Substitutions in a minibinder against a DUF1573 domain-containing protein

The target is a bacterial DUF1573 domain-containing protein, or possibly one domain of it: MKDLGLEKFQDTVAGCLVRHKSIIDVLTKINETSARVNRAVSKSVTSCGCIQINAKKQQVPAEISLYELVSYMDTHVQGKLCDDCKEIIEQEIGNHLFYLAALCNILGLNMKDIICNENEKLSTLGIYNLS

The starting minibinder has 65 residues: GLEETIALKEEKASLLAIAAGLIKEAGYLANEANDPKYNQKIVDILKTHQDVMDKVDEVNEKLAQ

Structure prediction before any mutation:
Amino acid sequence: MKDLGLEKFQDTVAGCLVRHKSIIDVLTKINETSARVNRAVSKSVTSCGCIQINAKKQQVPAEISLYELVSYMDTHVQGKLCDDCKEIIEQEIGNHLFYLAALCNILGLNMKDIICNENEKLSTLGIYNLS
Amino acid sequence: GLEETIALKEEKASLLAIAAGLIKEAGYLANEANDPKYNQKIVDILKTHQDVMDKVDEVNEKLAQ
């Protein structure tokens, strides 16, 4: 892993957005870029076909540990991203991260600290809980 | 002018709300219906989502001029 990314990334993002940053515009872009990530994944299914959605309800045995529960959870995804779809999805995720970094810069937050704290919390509590 | 810019931003907000609703509907079908026969409907919803996002791109082009 290359040394550092996140503080340098935040600095780079701050340089790109110096003069015209309303926090409201950034919130709007976070919403828009999330939708663009969704579209990029959708195109890999509908336009390319390199992955397929195979939806079904989760079926979990009644008496298992939380560690065993993770092995029964279905992603609903079959197939593997082709290189073209992977590149596009990575680009949209990077764009989404750009605006999350912009929000952190406006609010005086540090992305490295946020991610490190979240990683420590997940390592302590075990399985990630979705809100 | 300003009125056109406001109308374009309102259109974009409306389109993004529709896009979010489409993903939510697809998620409901995937998790609750528990029937592969809805897989094609999920795909159709994702195609509609793409169309909505294409319209967002058109609005962004107008806002950028």

The site comprises a target helix face, from Asn31 to Ser47, and the target loop residues Ile53 to Lys57 and His76. All structures and binding effects here are computed predictions, not experimental findings. Substitutions are always in the binder, and each mutant is compared with the parent sequence, the best design so far.

We begin with A33S/Q50D. Binder Ala33, in the loop, has no stable contact. Binder Gln50, on helix 2, lies against target Arg39 and Lys43 and hydrogen bonds to Thr46 and the Ser42 backbone. Think of A33S/Q50D as a predicted upgrade to binding; it becomes the parent sequence. The serine makes a backbone hydrogen bond with target Lys57, the aspartate bonds to target Ser42 and Thr46, and binder Asp54 gains a salt bridge to target Lys43. An acid plausibly suits this basic patch, but either substitution could be responsible.

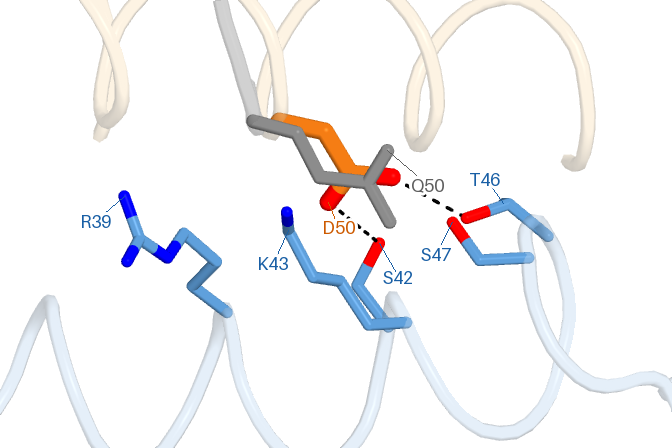
Q50D, with the old side chain gray, the new one orange, and target Arg39, Ser42, Lys43, Thr46 and Ser47 blue. Throughout, dashed lines are the polar contacts of just the one model drawn; only those that persist from model to model count as bonds in the text.

L46F replaces a helix 2 leucine that touches target Ser42 and shares a backbone hydrogen bond with it. This mutant's predicted binding is on par with that of the parent sequence, which stays. The ring also reaches target Val45, Thr46 and Ile53, while binder Asp50 trades its hydrogen bonds for a salt bridge to target Arg39. Gains and losses may cancel.

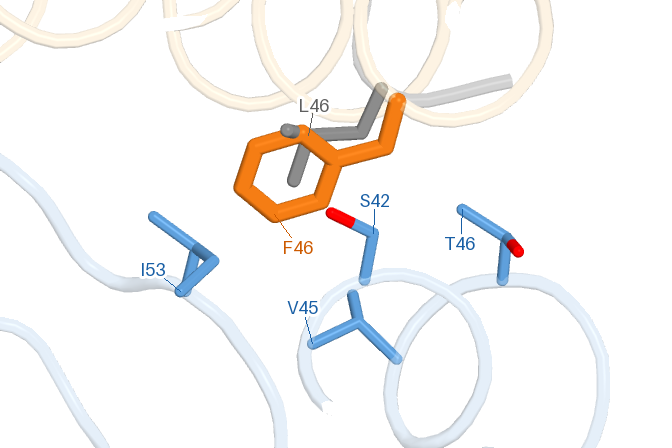
L46F beside target Ser42, Val45, Thr46 and Ile53.

In N34D/M53W, the loop asparagine grazes target Lys57 and Gln59, and the helix 2 methionine covers target Ala35, Arg36 and Arg39. What the pair does to modelled binding is strengthen it, and both substitutions carry forward. The aspartate hydrogen bonds to the target Lys57 backbone, and the tryptophan covers the same residues as methionine. A broad ring may suit the flat arginine groups, though its effect is not isolated.

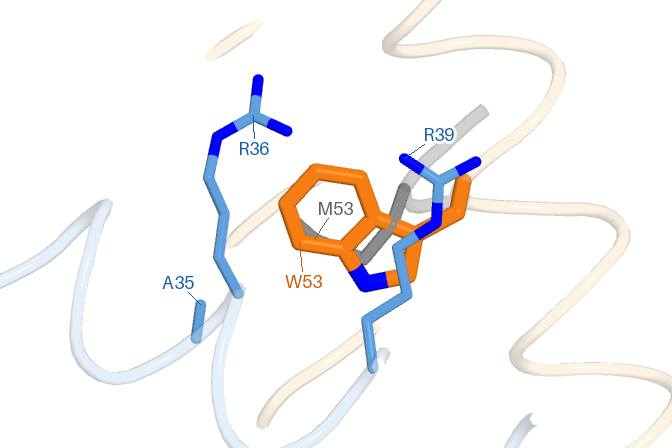
M53W beside target Ala35, Arg36 and Arg39.

N39D alters a helix 2 asparagine that hydrogen bonds to target Asn54 and the Ala55 backbone. The prediction for N39D: a worse binder, so it is dropped. Those bonds survive, and binder Ala30 even gains contacts with target Lys56 and His76, so the contacts do not explain the loss. Perhaps a charge is costly to shield from water here.

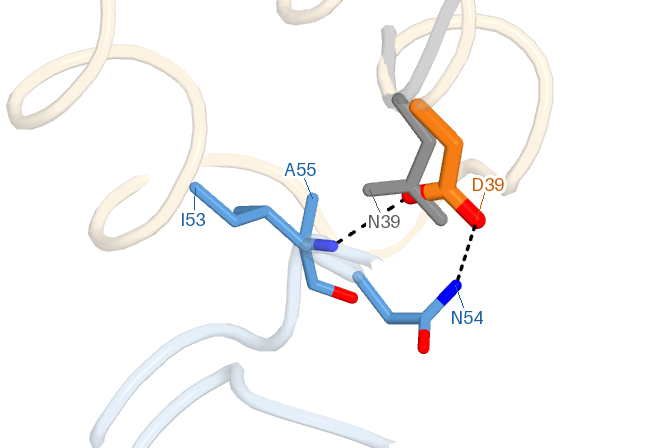
N39D beside target Ile53, Asn54 and Ala55.

V43T changes a helix 2 valine that only brushes target Thr46. With the parent sequence as the baseline, V43T keeps predicted affinity about level and is not adopted. Threonine finds no lasting contact, suggesting a peripheral position.

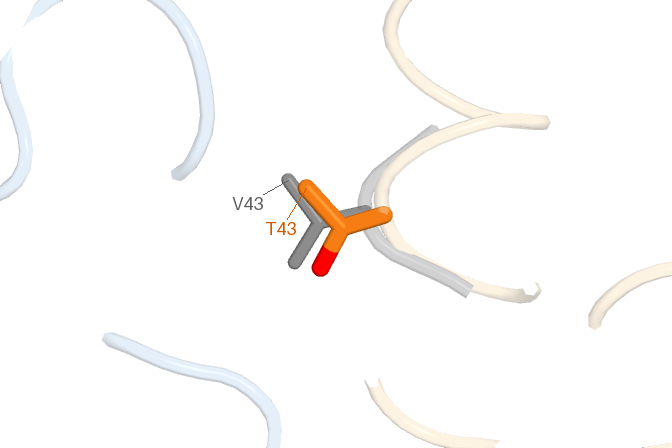
V43T, with no target residue near enough to draw.

P36G replaces a loop proline with no consistent target partner. Think of P36G as an upgrade to computed binding; it joins the parent sequence. The glycine backbone hydrogen bonds to that of target Ala55, which binder Ser33 now also engages, although binder Asp34 loses its bond to target Lys57. Binder Ile42 and Leu46 settle against target Ile53 and Val45, respectively. Glycine has the backbone NH and flexibility that proline lacks, which probably lets the loops fit together.

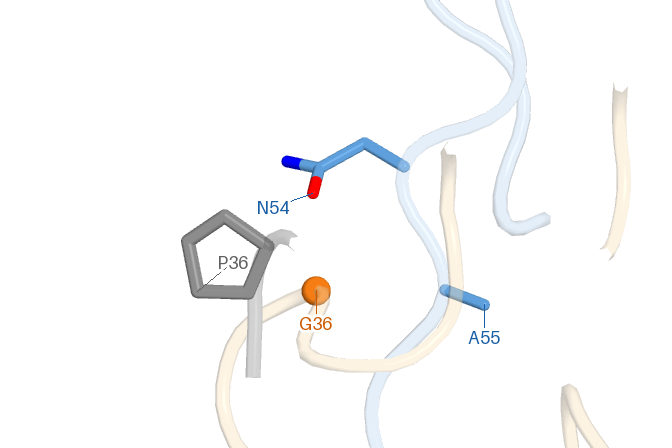
P36G beside target Asn54 and Ala55.

N39D/L46F changes the asparagine bonded to target Asn54 and Ala55 and the leucine now resting on target Val45 and Thr46. This mutant's expected binding is weaker than that of the parent sequence, which is retained. The aspartate loses the hydrogen bond to target Asn54, while the ring adds target Ser42 and Ile53. The lost bond may contribute, but the effects are entangled.

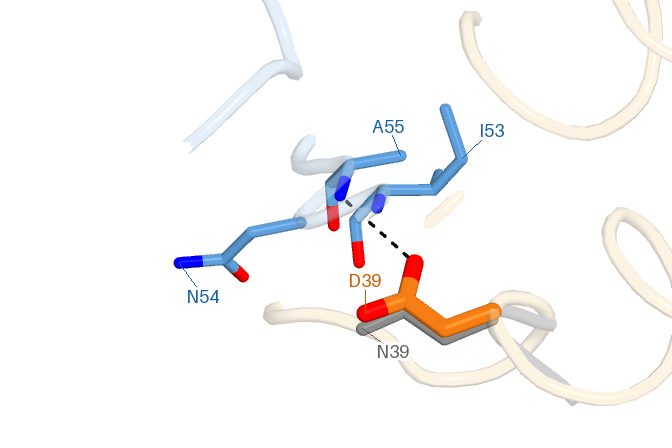
N39D in the double mutant, beside target Ile53, Asn54 and Ala55.

L46F is next made alone, again replacing the leucine on target Val45 and Thr46. What it does to predicted binding is weaken it, so leucine stays. The ring touches the same residues as when it was neutral, and the contacts offer no clear cause. The intervening substitutions may have left less room for bulk.

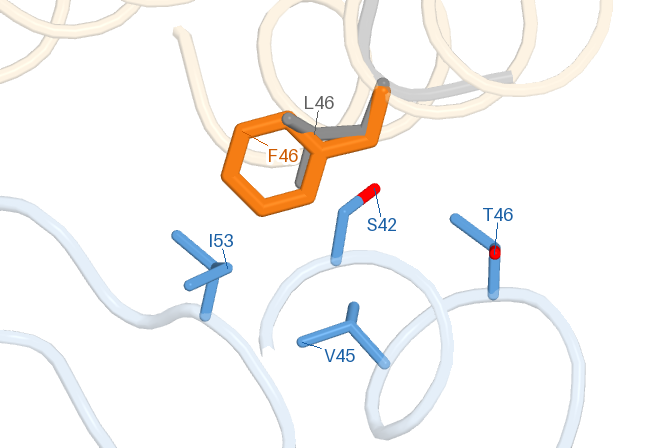
L46F alone, beside target Ser42, Val45, Thr46 and Ile53.

K47M replaces a helix 2 lysine that leans on target Thr46. The prediction: essentially no change in binding, and the parent sequence stands. Methionine keeps that contact, while binder Leu16 parts from target Glu32. The lysine's hydrocarbon stem may matter more here than its charge.

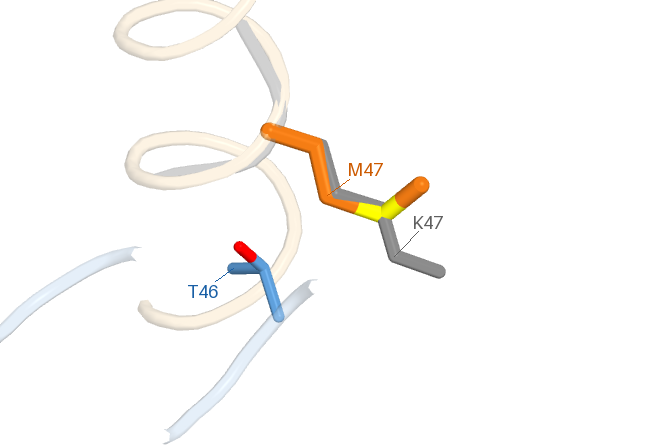
K47M beside target Thr46.

In D35N/W53M, the loop aspartate skims target Ala55 and Lys56, and the tryptophan covers target Ala35, Arg36 and Arg39. Relative to the parent sequence, the pair sharply lowers predicted affinity and is discarded. Both new residues keep the old partners, while binder Leu46 shifts from target Val45 to Ser42. A smaller packing surface, less charge near target Lys56, or both could account for the drop.

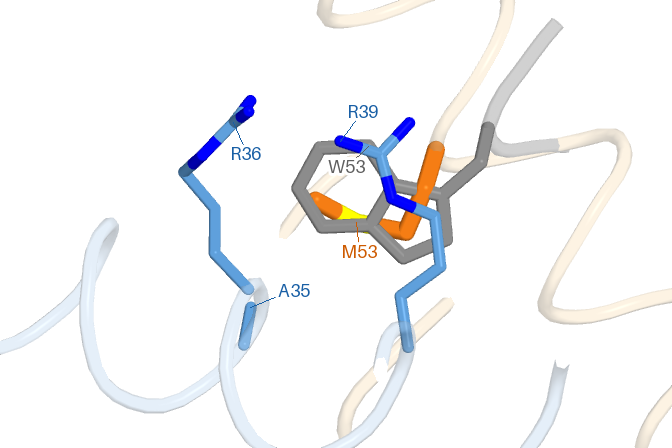
W53M beside target Ala35, Arg36 and Arg39.

H49Y/D57E changes two helix 2 partners of target Arg39, a histidine that touches it and an aspartate that forms a salt bridge. Think of this pair as a large predicted downgrade to binding; neither is kept. Tyrosine hydrogen bonds to the target Ala35 backbone and meets Asn38, Arg39 and Ser42, and glutamate pairs with target Arg36 and Arg39. However, binder Leu16 and Ile23 lose target Glu32 and Asn38, respectively. The larger side chains may push helix 1 away.

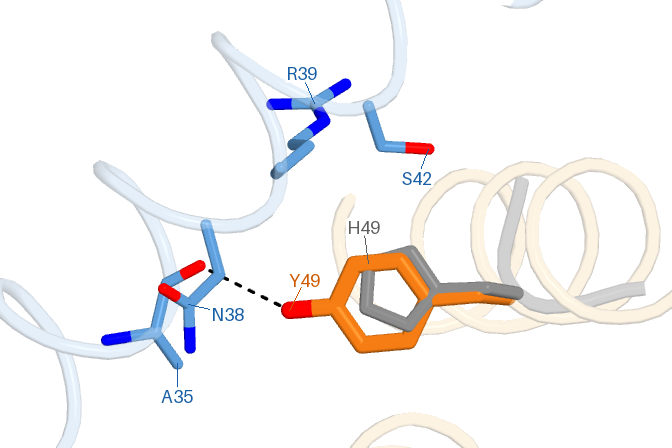
H49Y beside target Ala35, Asn38, Arg39 and Ser42.

L46F/W53M replaces the leucine on target Val45 and Thr46 and the tryptophan over target Ala35, Arg36 and Arg39. This mutant's modelled binding is weaker than that of the parent sequence, so it is set aside. Phenylalanine again spreads to target Ser42 and Ile53, but methionine misses target Arg36, and binder Asp50 loses its bond to target Thr46. Since L46F alone also falls short, methionine's share is uncertain.

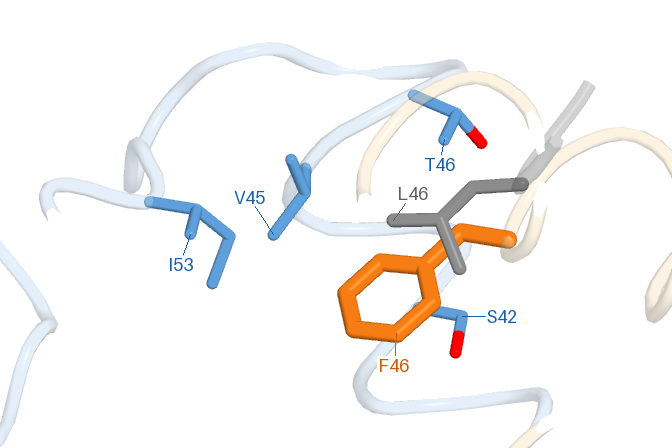
L46F in the double mutant, beside target Ser42, Val45, Thr46 and Ile53.

N39D/W53M changes that same tryptophan and the asparagine bonded to target Asn54 and Ala55. The prediction: a far worse binder, which is not kept. The aspartate lacks the bond to target Asn54, methionine retains the tryptophan's partners, and binder Leu46 leaves target Val45. N39D alone costs less on an earlier parent sequence, so both substitutions may contribute.

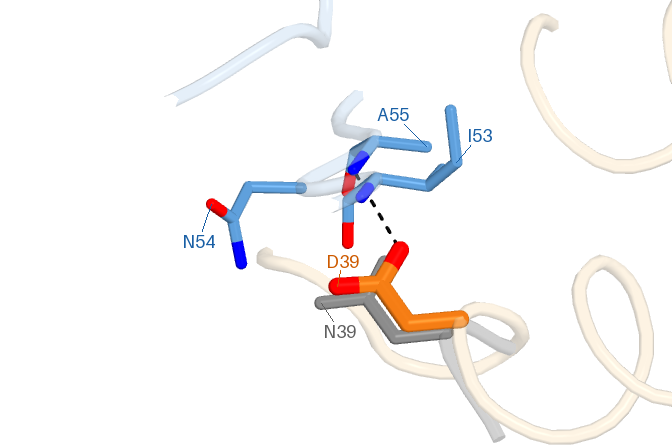
N39D beside target Ile53, Asn54 and Ala55.

L46Y/D57Q replaces the leucine on target Val45 and Thr46 and the aspartate paired with target Arg39. Against the parent sequence, it greatly lowers expected affinity and is rejected. The mutant cannot be placed reliably on the target, so its contacts are unknown. A bulky, more polar ring and a lost charge are both possible causes.

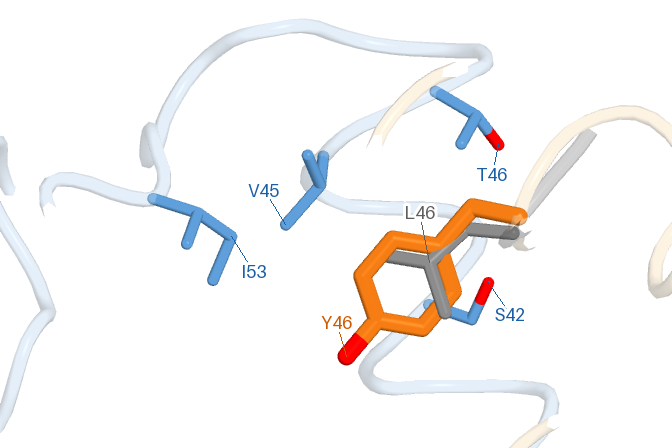
L46Y overlaid on the parent's pose, beside target Ser42, Val45, Thr46 and Ile53.

In N31M/L46I, the helix 1 asparagine lightly contacts target Lys57 and His76, and the leucine sits on target Val45 and Thr46. Think of the pair as a large downgrade to computed binding, leaving the parent sequence in place. Methionine finds no regular partner, isoleucine meets target Ser42 and Thr46 but misses Val45, and binder Ile42 loses target Ile53. Branching near the backbone may disturb the packing, though N31M could also be to blame.

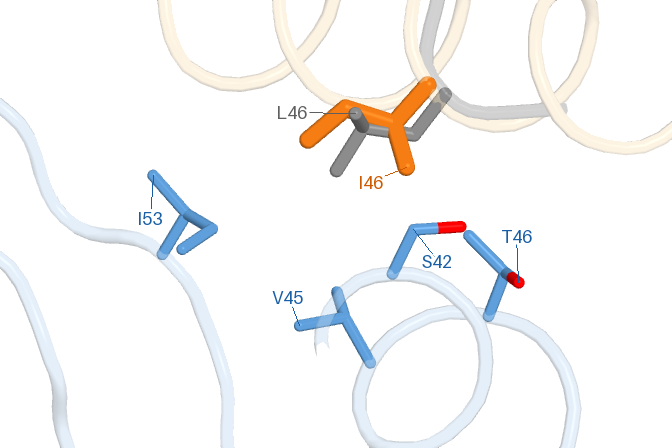
L46I beside target Ser42, Val45, Thr46 and Ile53.

K24G/W53M replaces a helix 1 lysine without a persistent contact and the tryptophan over target Ala35, Arg36 and Arg39. What it does to predicted binding is weaken it, and it is dropped. Glycine gains no partner, and methionine keeps the tryptophan's, adding a backbone hydrogen bond with target Arg39. Binder Ile42 and Leu46 lose target Ile53 and Val45. Reduced packing or a helix loosened by glycine could be the reason.

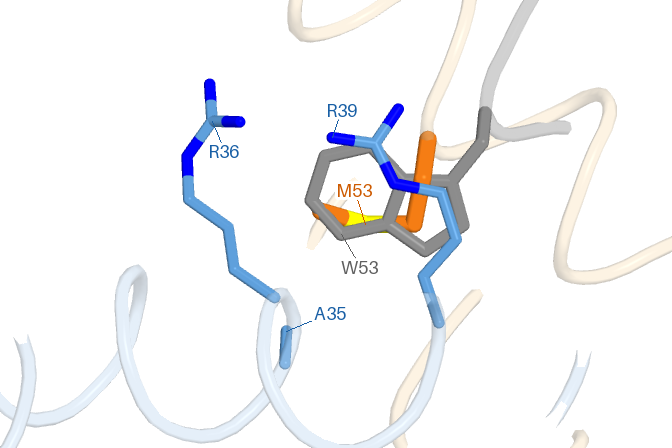
W53M beside target Ala35, Arg36 and Arg39.

The best design overall is A33S/N34D/P36G/Q50D/M53W, predicted to bind far better than the start: GLEETIALKEEKASLLAIAAGLIKEAGYLANESDDGKYNQKIVDILKTHDDVWDKVDEVNEKLAQ

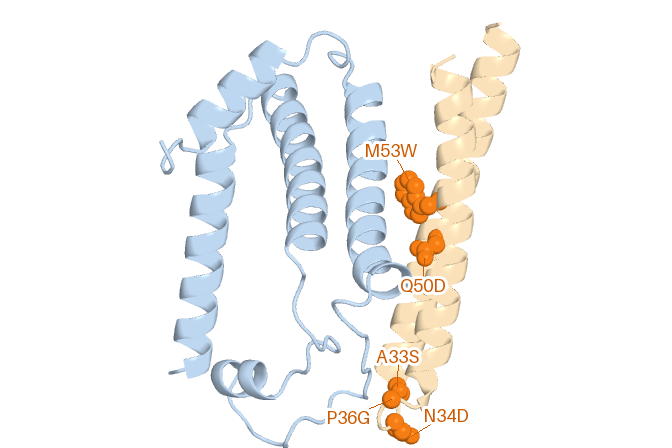
The final complex, with the target pale blue, the binder pale orange, and side chains that differ from the start as orange spheres.

Against the target's basic helix face, the predictions favor binder Trp53 over target Ala35, Arg36 and Arg39, flanked by short acids: binder Asp50 bonded to target Thr46 and binder Asp57 paired with target Arg39. The evidence for all three comes from double mutants, although every mutant that gives up the tryptophan fares worse. Against the target loop, they favor backbone pairing through binder Gly36 and Ser33, of which only the glycine is tested alone, and a neutral amide at binder Asn39.

The predictions also favor keeping binder Leu46 on target Val45 and Thr46, binder Ile42 on target Ile53, and binder Lys12, Leu16 and Ile23 against the target helix. They argue against aspartate at binder position 39, an aromatic ring at 46 in the final background, and enlarging 49 and 57 together. On this surface, added contacts alone do not ensure better predicted binding.